# Side-chain replacements in a minibinder against a bacterial ABC transporter ATP-binding protein

The target was a bacterial ABC transporter ATP-binding protein, represented by this sequence: MSESTKPLVALQGVSAVVTLGNKDRLTTVNDVSLELFAGMTYSIVGKSGAGKTSLISIIGMLNTQFSGRYLYKGQDVGALSDRRLSFMRAGHIGFVFQNYSLIGHLSALENVELALWYGQHARRPRATGASASARRRRCLAALASVGLRDKARELPKRLSGGEQQRVAIARALVNQPELLICDEPTGALDTKTSGEVLSVLRDAVREHATTLLLVTHDDDLAATCDITYTMSGGELHAPSID

The starting design was a 68-residue minibinder: MKKAKELLKQLEKNQTGENFNYLQIARSLLDDPTASDEQKKLVKKLKKSADPEYKKVFEALEKALNEE

All structures and binding outcomes here were computed, with no experimental measurements behind them.

## 1. Ser49 to Ala

With Ser49 changed to Ala, the binder formed a predicted interaction about as strong as that of the starting design. Ser49, in the binder's third helix, rested against target His105. Alanine kept that contact and also reached target Leu106, suggesting that the serine hydroxyl was dispensable in this setting. The starting design remained the current lead.

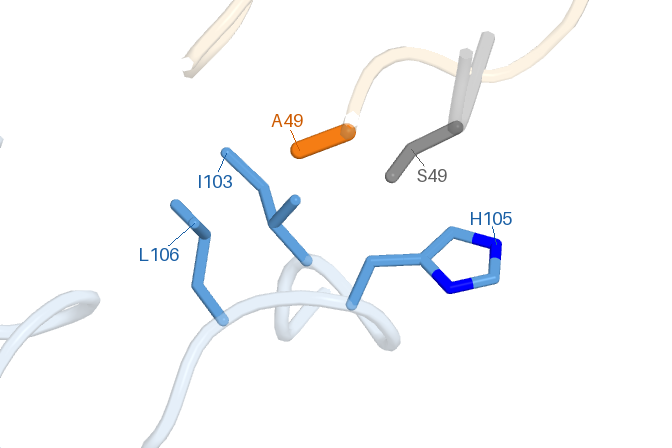
Ser49 to Ala, with the old side chain in gray, the new one in orange, and target Ile103, His105 and Leu106 in blue. In every panel, a dashed line is a polar contact in that particular model; the text follows the consensus of the predictions, so the two can differ.

## 2. Lys45 to Tyr

Predicted affinity following Lys45 to Tyr turned out lower, and the replacement was dropped. In the third helix, the lysine lay against target Leu106 and formed a salt bridge with target Glu110. Tyrosine offered a nonpolar surface but no positive charge. Losing the salt bridge was a plausible cause, although the mutant could not be placed reliably on the target.

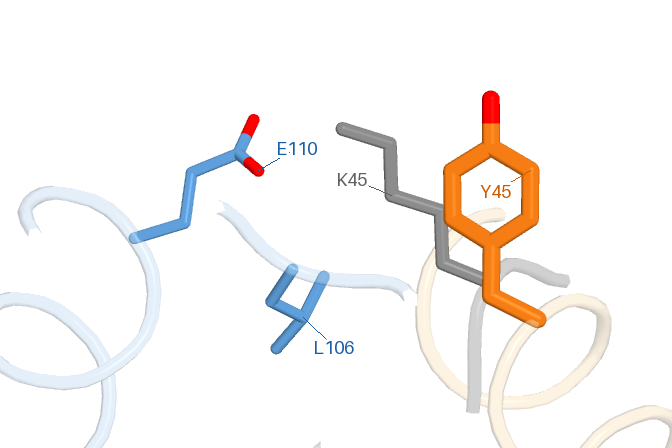
Lys45 to Tyr, shown with target Leu106 and Glu110.

## 3. Gly17 to Arg

Carrying Gly17 to Arg, the binder was expected to attach less firmly than the current lead. Gly17 sat in the loop before the second helix, where its backbone hydrogen-bonded to target Ser101. No dependable model of the mutant complex emerged, so it could only be inferred that arginine's length or charge suited this spot poorly. Glycine stayed.

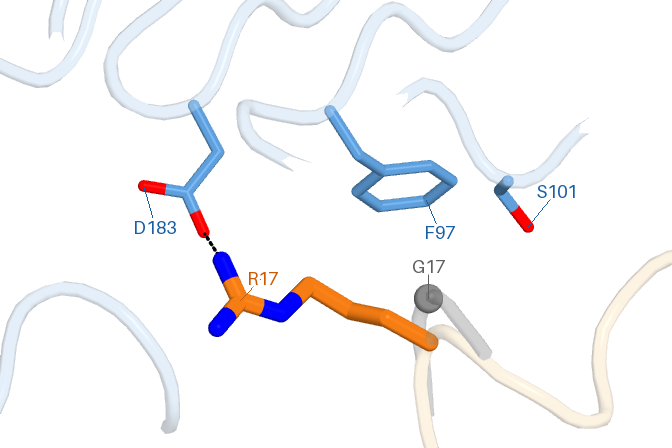
Gly17 to Arg, shown with target Phe97, Ser101 and Asp183.

## 4. Asn21 to Arg

With the current lead as the baseline, Asn21 to Arg lowered predicted affinity sharply. From the second helix, the compact asparagine amide made hydrogen bonds to target Tyr118 and the backbone of target Ser101. A long, charged arginine probably could not reproduce that geometry, though the mutant's binding arrangement was too uncertain to show this. Asparagine was retained.

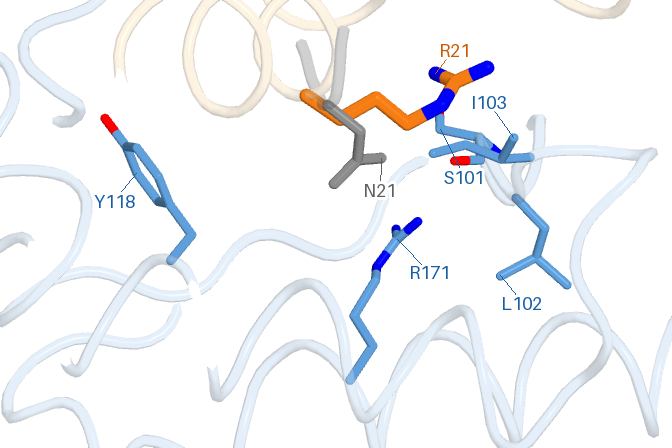
Asn21 to Arg, shown with target Ser101, Ile103, Tyr118 and Arg171.

## 5. Ser49 to Glu

The Ser49 to Glu mutant formed an interaction whose computed strength roughly matched that of the current lead. Glutamate stayed against target His105 and added a hydrogen bond to it, while binder Asp32 lost contact with target His121. That loss, or the cost of drawing a carboxylate away from water, may have offset the new bond. The replacement was not kept.

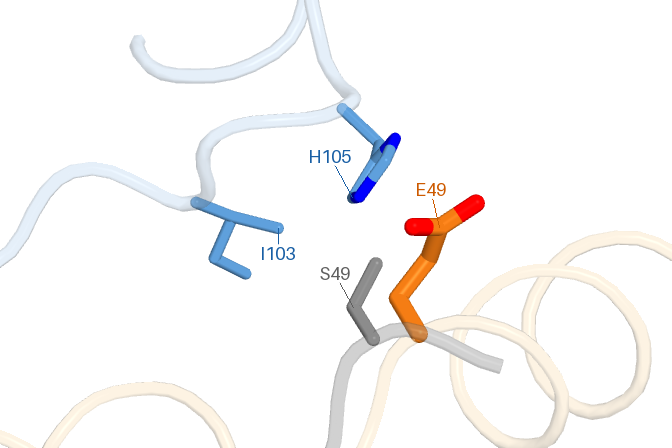
Ser49 to Glu, shown with target Ile103 and His105.

## 6. Gln15 to Asp

After Gln15 to Asp, modelled affinity came out lower, leaving the current lead in place. Gln15, in the same binder loop as Gly17, leaned on target Leu62. The mutant gave no trustworthy bound structure, but a short, charged aspartate would plausibly be a poorer neighbour for leucine than the longer, neutral glutamine.

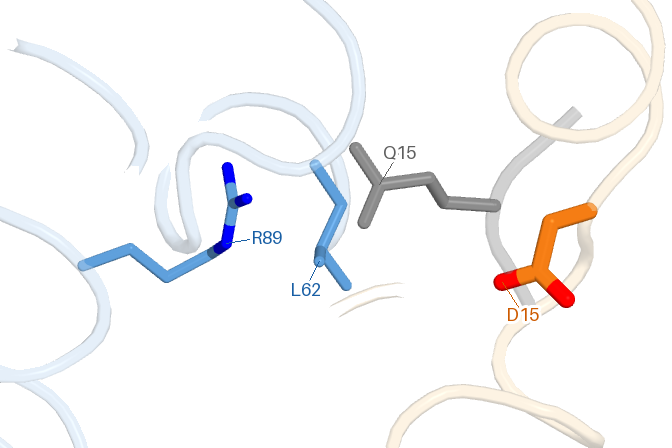
Gln15 to Asp, shown with target Leu62 and Arg89.

## 7. Gln15 to Pro

Carrying Gln15 to Pro, the binder was predicted to attach about as firmly as the current lead. Proline only grazed target Leu62, and binder Arg27 came near the similarly charged target Arg89. Since reduced contact with the leucine was tolerated, aspartate's setback probably involved more than lost packing, perhaps its charge. Glutamine stayed.

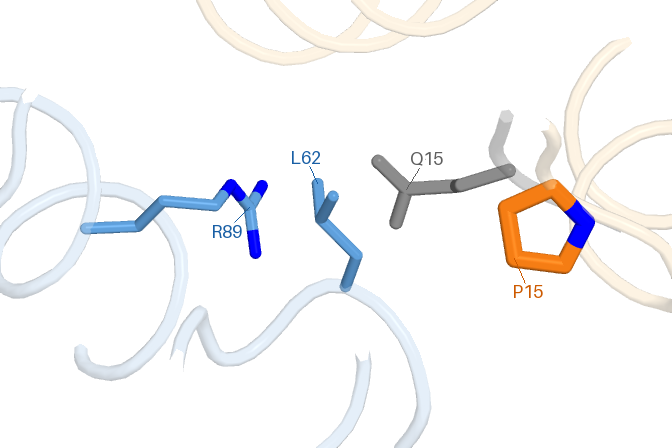
Gln15 to Pro, shown with target Leu62 and Arg89.

## 8. Glu18 to His

Relative to the current lead, Glu18 to His kept predicted affinity near baseline. Both residues made only marginal contact with target Asn99 and Ser101 from this binder loop position. With so little engagement, exchanging a carboxylate for an imidazole ring apparently mattered little, and the replacement was not carried forward.

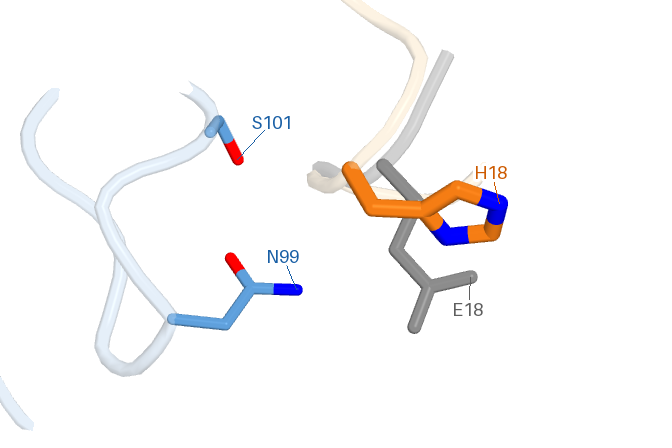
Glu18 to His, shown with target Asn99 and Ser101.

## 9. Leu42 to Phe

With Leu42 changed to Phe, the modelled interaction was about as strong as the current lead's. Leu42, in the third helix, made hydrophobic contact with target Leu114. The larger ring preserved this and reached target Glu110, while binder Glu38 ended up near another negative charge, target Glu113. The position seemed to have room for extra bulk without rewarding it, and leucine remained.

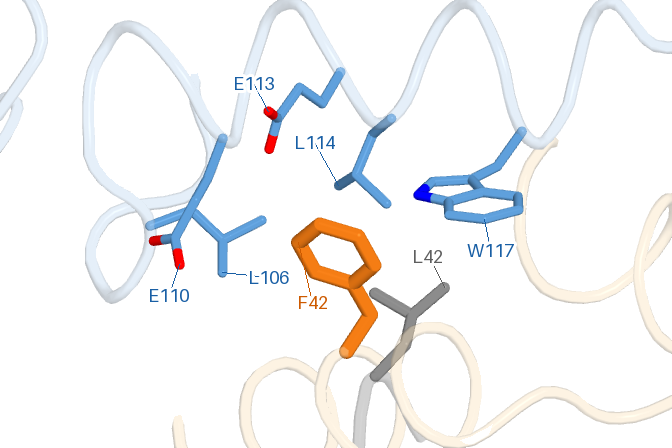
Leu42 to Phe, shown with target Leu106, Glu110, Glu113, Leu114 and Trp117.

## 10. Phe20 to Tyr

Predicted affinity following Phe20 to Tyr turned out higher, and this mutant became the current lead. In the second helix, phenylalanine nestled against a hydrophobic patch formed by target Leu62, Phe95 and Phe97. Tyrosine kept those contacts, with no hydrogen bond seen for its added hydroxyl.

Elsewhere, binder Asp31 gained a salt bridge with target Arg83, and binder Ser49 gained hydrogen bonds to the backbone and side chain of target His105. The local contacts did not explain the improvement, which may have come from a small shift in how the whole binder sat.

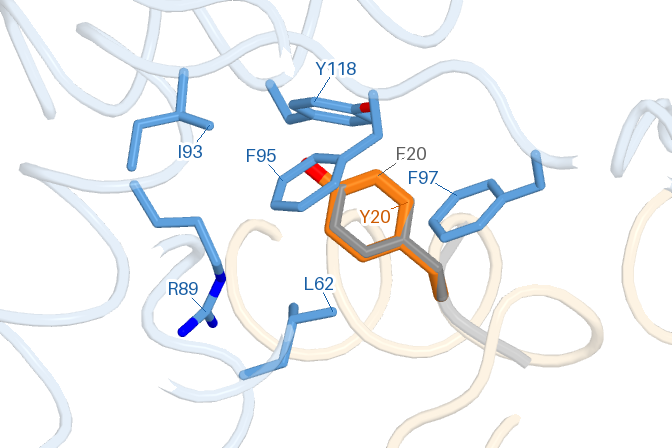
Phe20 to Tyr, shown with target Leu62, Arg89, Phe95 and Phe97.

## 11. Ser28 to Tyr

Carrying Ser28 to Tyr, the binder was expected to attach far more firmly than the current lead. The small serine in the second helix had scarcely reached target Trp117, Tyr118 and His121, whereas tyrosine pressed against all of them. Its broad ring probably filled unused space beside these aromatic side chains.

Binder Asp31 also gave up its packing against target Arg83 and gained packing and a hydrogen bond with target His121, while binder Leu42 reached target Leu106. The mutant, with both Tyr20 and Tyr28, became the current lead.

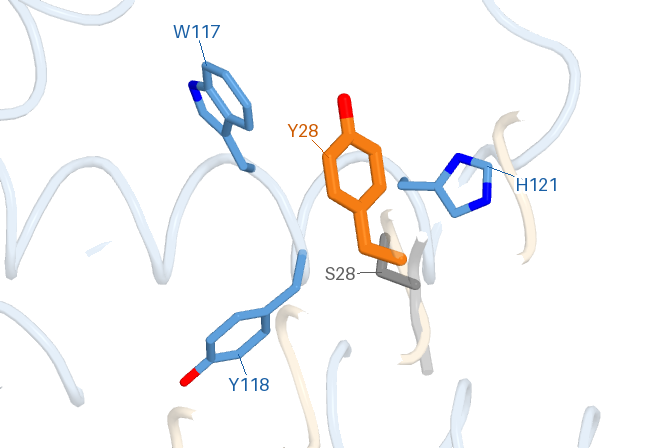
Ser28 to Tyr, shown with target Trp117, Tyr118 and His121.

## 12. Ser49 to Asp

Against the current lead, Ser49 to Asp lowered computed affinity. The serine now hydrogen-bonded to the backbone and side chain of target His105. Aspartate exchanged those bonds for one to the backbone of target Gly104, along with packing against target Ile103 and His105.

Alanine and glutamate had been tolerated here, but before the serine's hydrogen bonds appeared. Losing those bonds therefore seemed a likelier explanation than negative charge alone. Serine was kept.

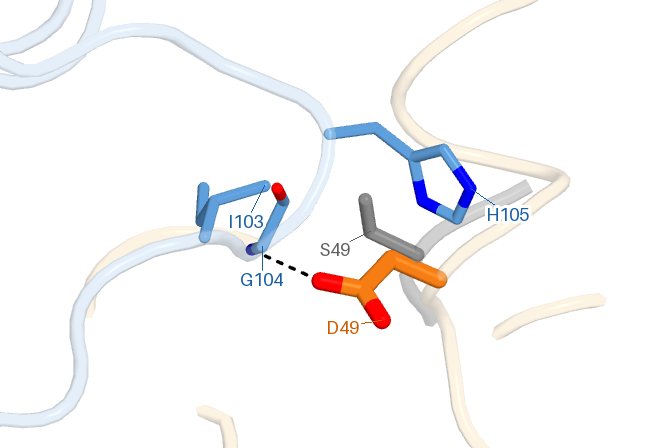
Ser49 to Asp, shown with target Ile103, Gly104 and His105.

## 13. Tyr28 to Leu

The Tyr28 to Leu mutant formed a predicted interaction far weaker than that of the current lead. Leucine still touched target Tyr118 and His121 and picked up target Phe87, but it lost target Trp117. Among other rearrangements, binder Asp31 lost its hydrogen bond to target His121.

Hydrophobic character alone was apparently insufficient. Like serine, the branched leucine lacked the reach and flat face that probably let tyrosine span the aromatic cluster. Tyrosine stayed.

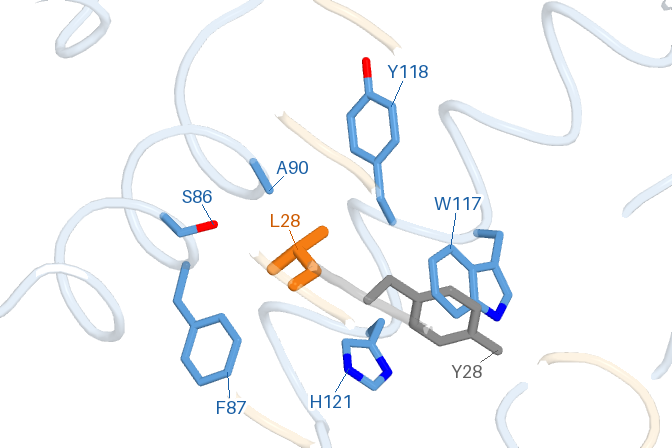
Tyr28 to Leu, shown with target Phe87, Trp117, Tyr118 and His121.

## 14. Gln15 to Pro

Following Gln15 to Pro, this time in the binder with both new tyrosines, predicted affinity was essentially unchanged. Glutamine lay against target Leu62, and their backbones shared a hydrogen bond. Proline, which has no backbone NH, kept the packing without that bond, while binder Gln24 gained contact with target Ala90. The bond appeared either dispensable or compensated, and the current lead stood.

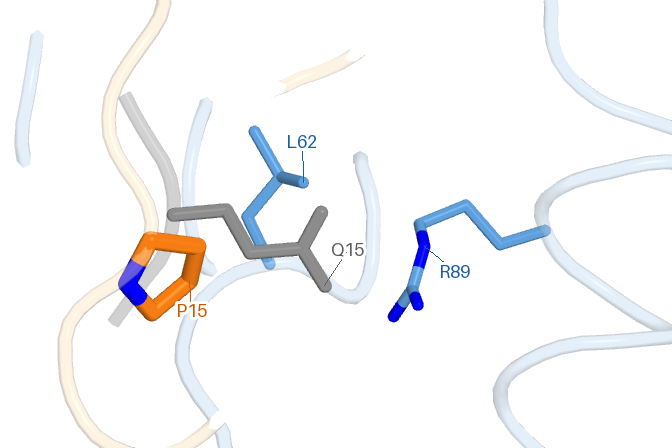
Gln15 to Pro, shown with target Leu62 and Arg89.

## 15. Gly17 to Gln

Carrying Gly17 to Gln, the binder was predicted to attach with about the same firmness as the current lead. Glutamine preserved the backbone hydrogen bond to target Ser101 and added contacts with target Phe97 and Asn99. The position could thus accept a side chain, hinting that arginine's difficulty lay in its charge or greater size, although it had been tried in an earlier design. The replacement was not adopted.

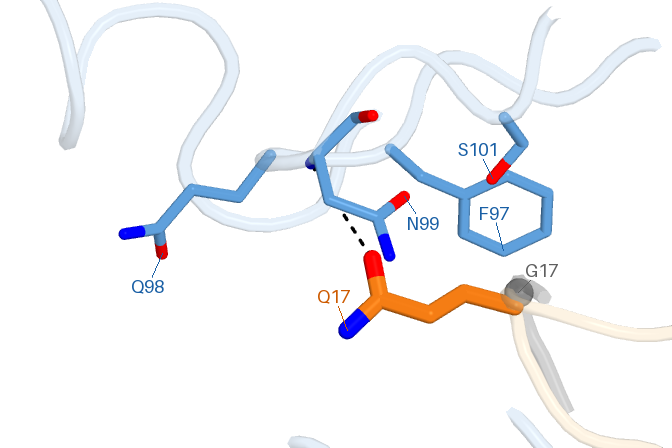
Gly17 to Gln, shown with target Phe97, Gln98, Asn99 and Ser101.

## The final design and what the target favored

The best design combined Phe20 to Tyr with Ser28 to Tyr. It was predicted to bind far better than the starting design, and its interface was modelled with confidence.

Its sequence was: MKKAKELLKQLEKNQTGENYNYLQIARYLLDDPTASDEQKKLVKKLKKSADPEYKKVFEALEKALNEE

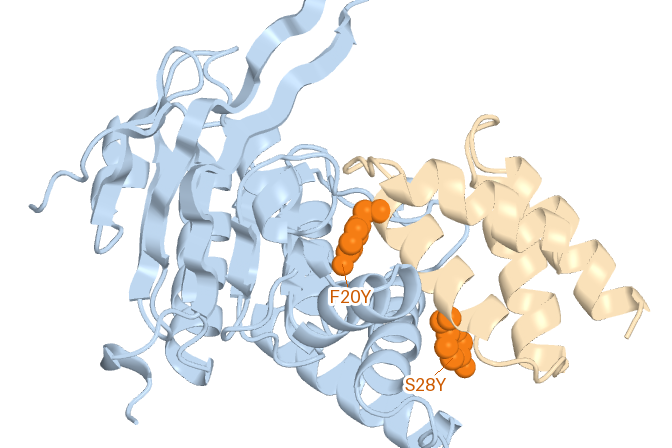
The whole final complex, with the target in pale blue, the binder in pale orange, and the changed side chains, Tyr20 and Tyr28, as orange spheres.

The predictions favored aromatic side chains at two positions in the binder's second helix. Tyr28 covered target Trp117, Tyr118 and His121, where serine and leucine each fared far worse. Tyr20 met target Leu62, Arg89, Phe95 and Phe97 and was preferred to phenylalanine, for less clear reasons. Binder Ile25, Leu42 and Leu46 supplied further hydrophobic contacts, though of these only position 42 was varied.

Around this packing, the predictions favored well-matched polar groups on the binder: a compact amide at position 21 for target Tyr118, a positive lysine at 45 for target Glu110, and, once the tyrosines were present, serine over aspartate at 49 for target His105. The binder's loop accepted neutral residues, with glutamine or proline at 15 and glycine or glutamine at 17.

The predictions argued against arginine at binder positions 17 and 21, aspartate at 15 and 49, leucine at 28 and tyrosine at 45. Extra contacts alone often brought no benefit, and the large predicted gain came from placing an aromatic ring against an aromatic patch that the original side chain had hardly reached.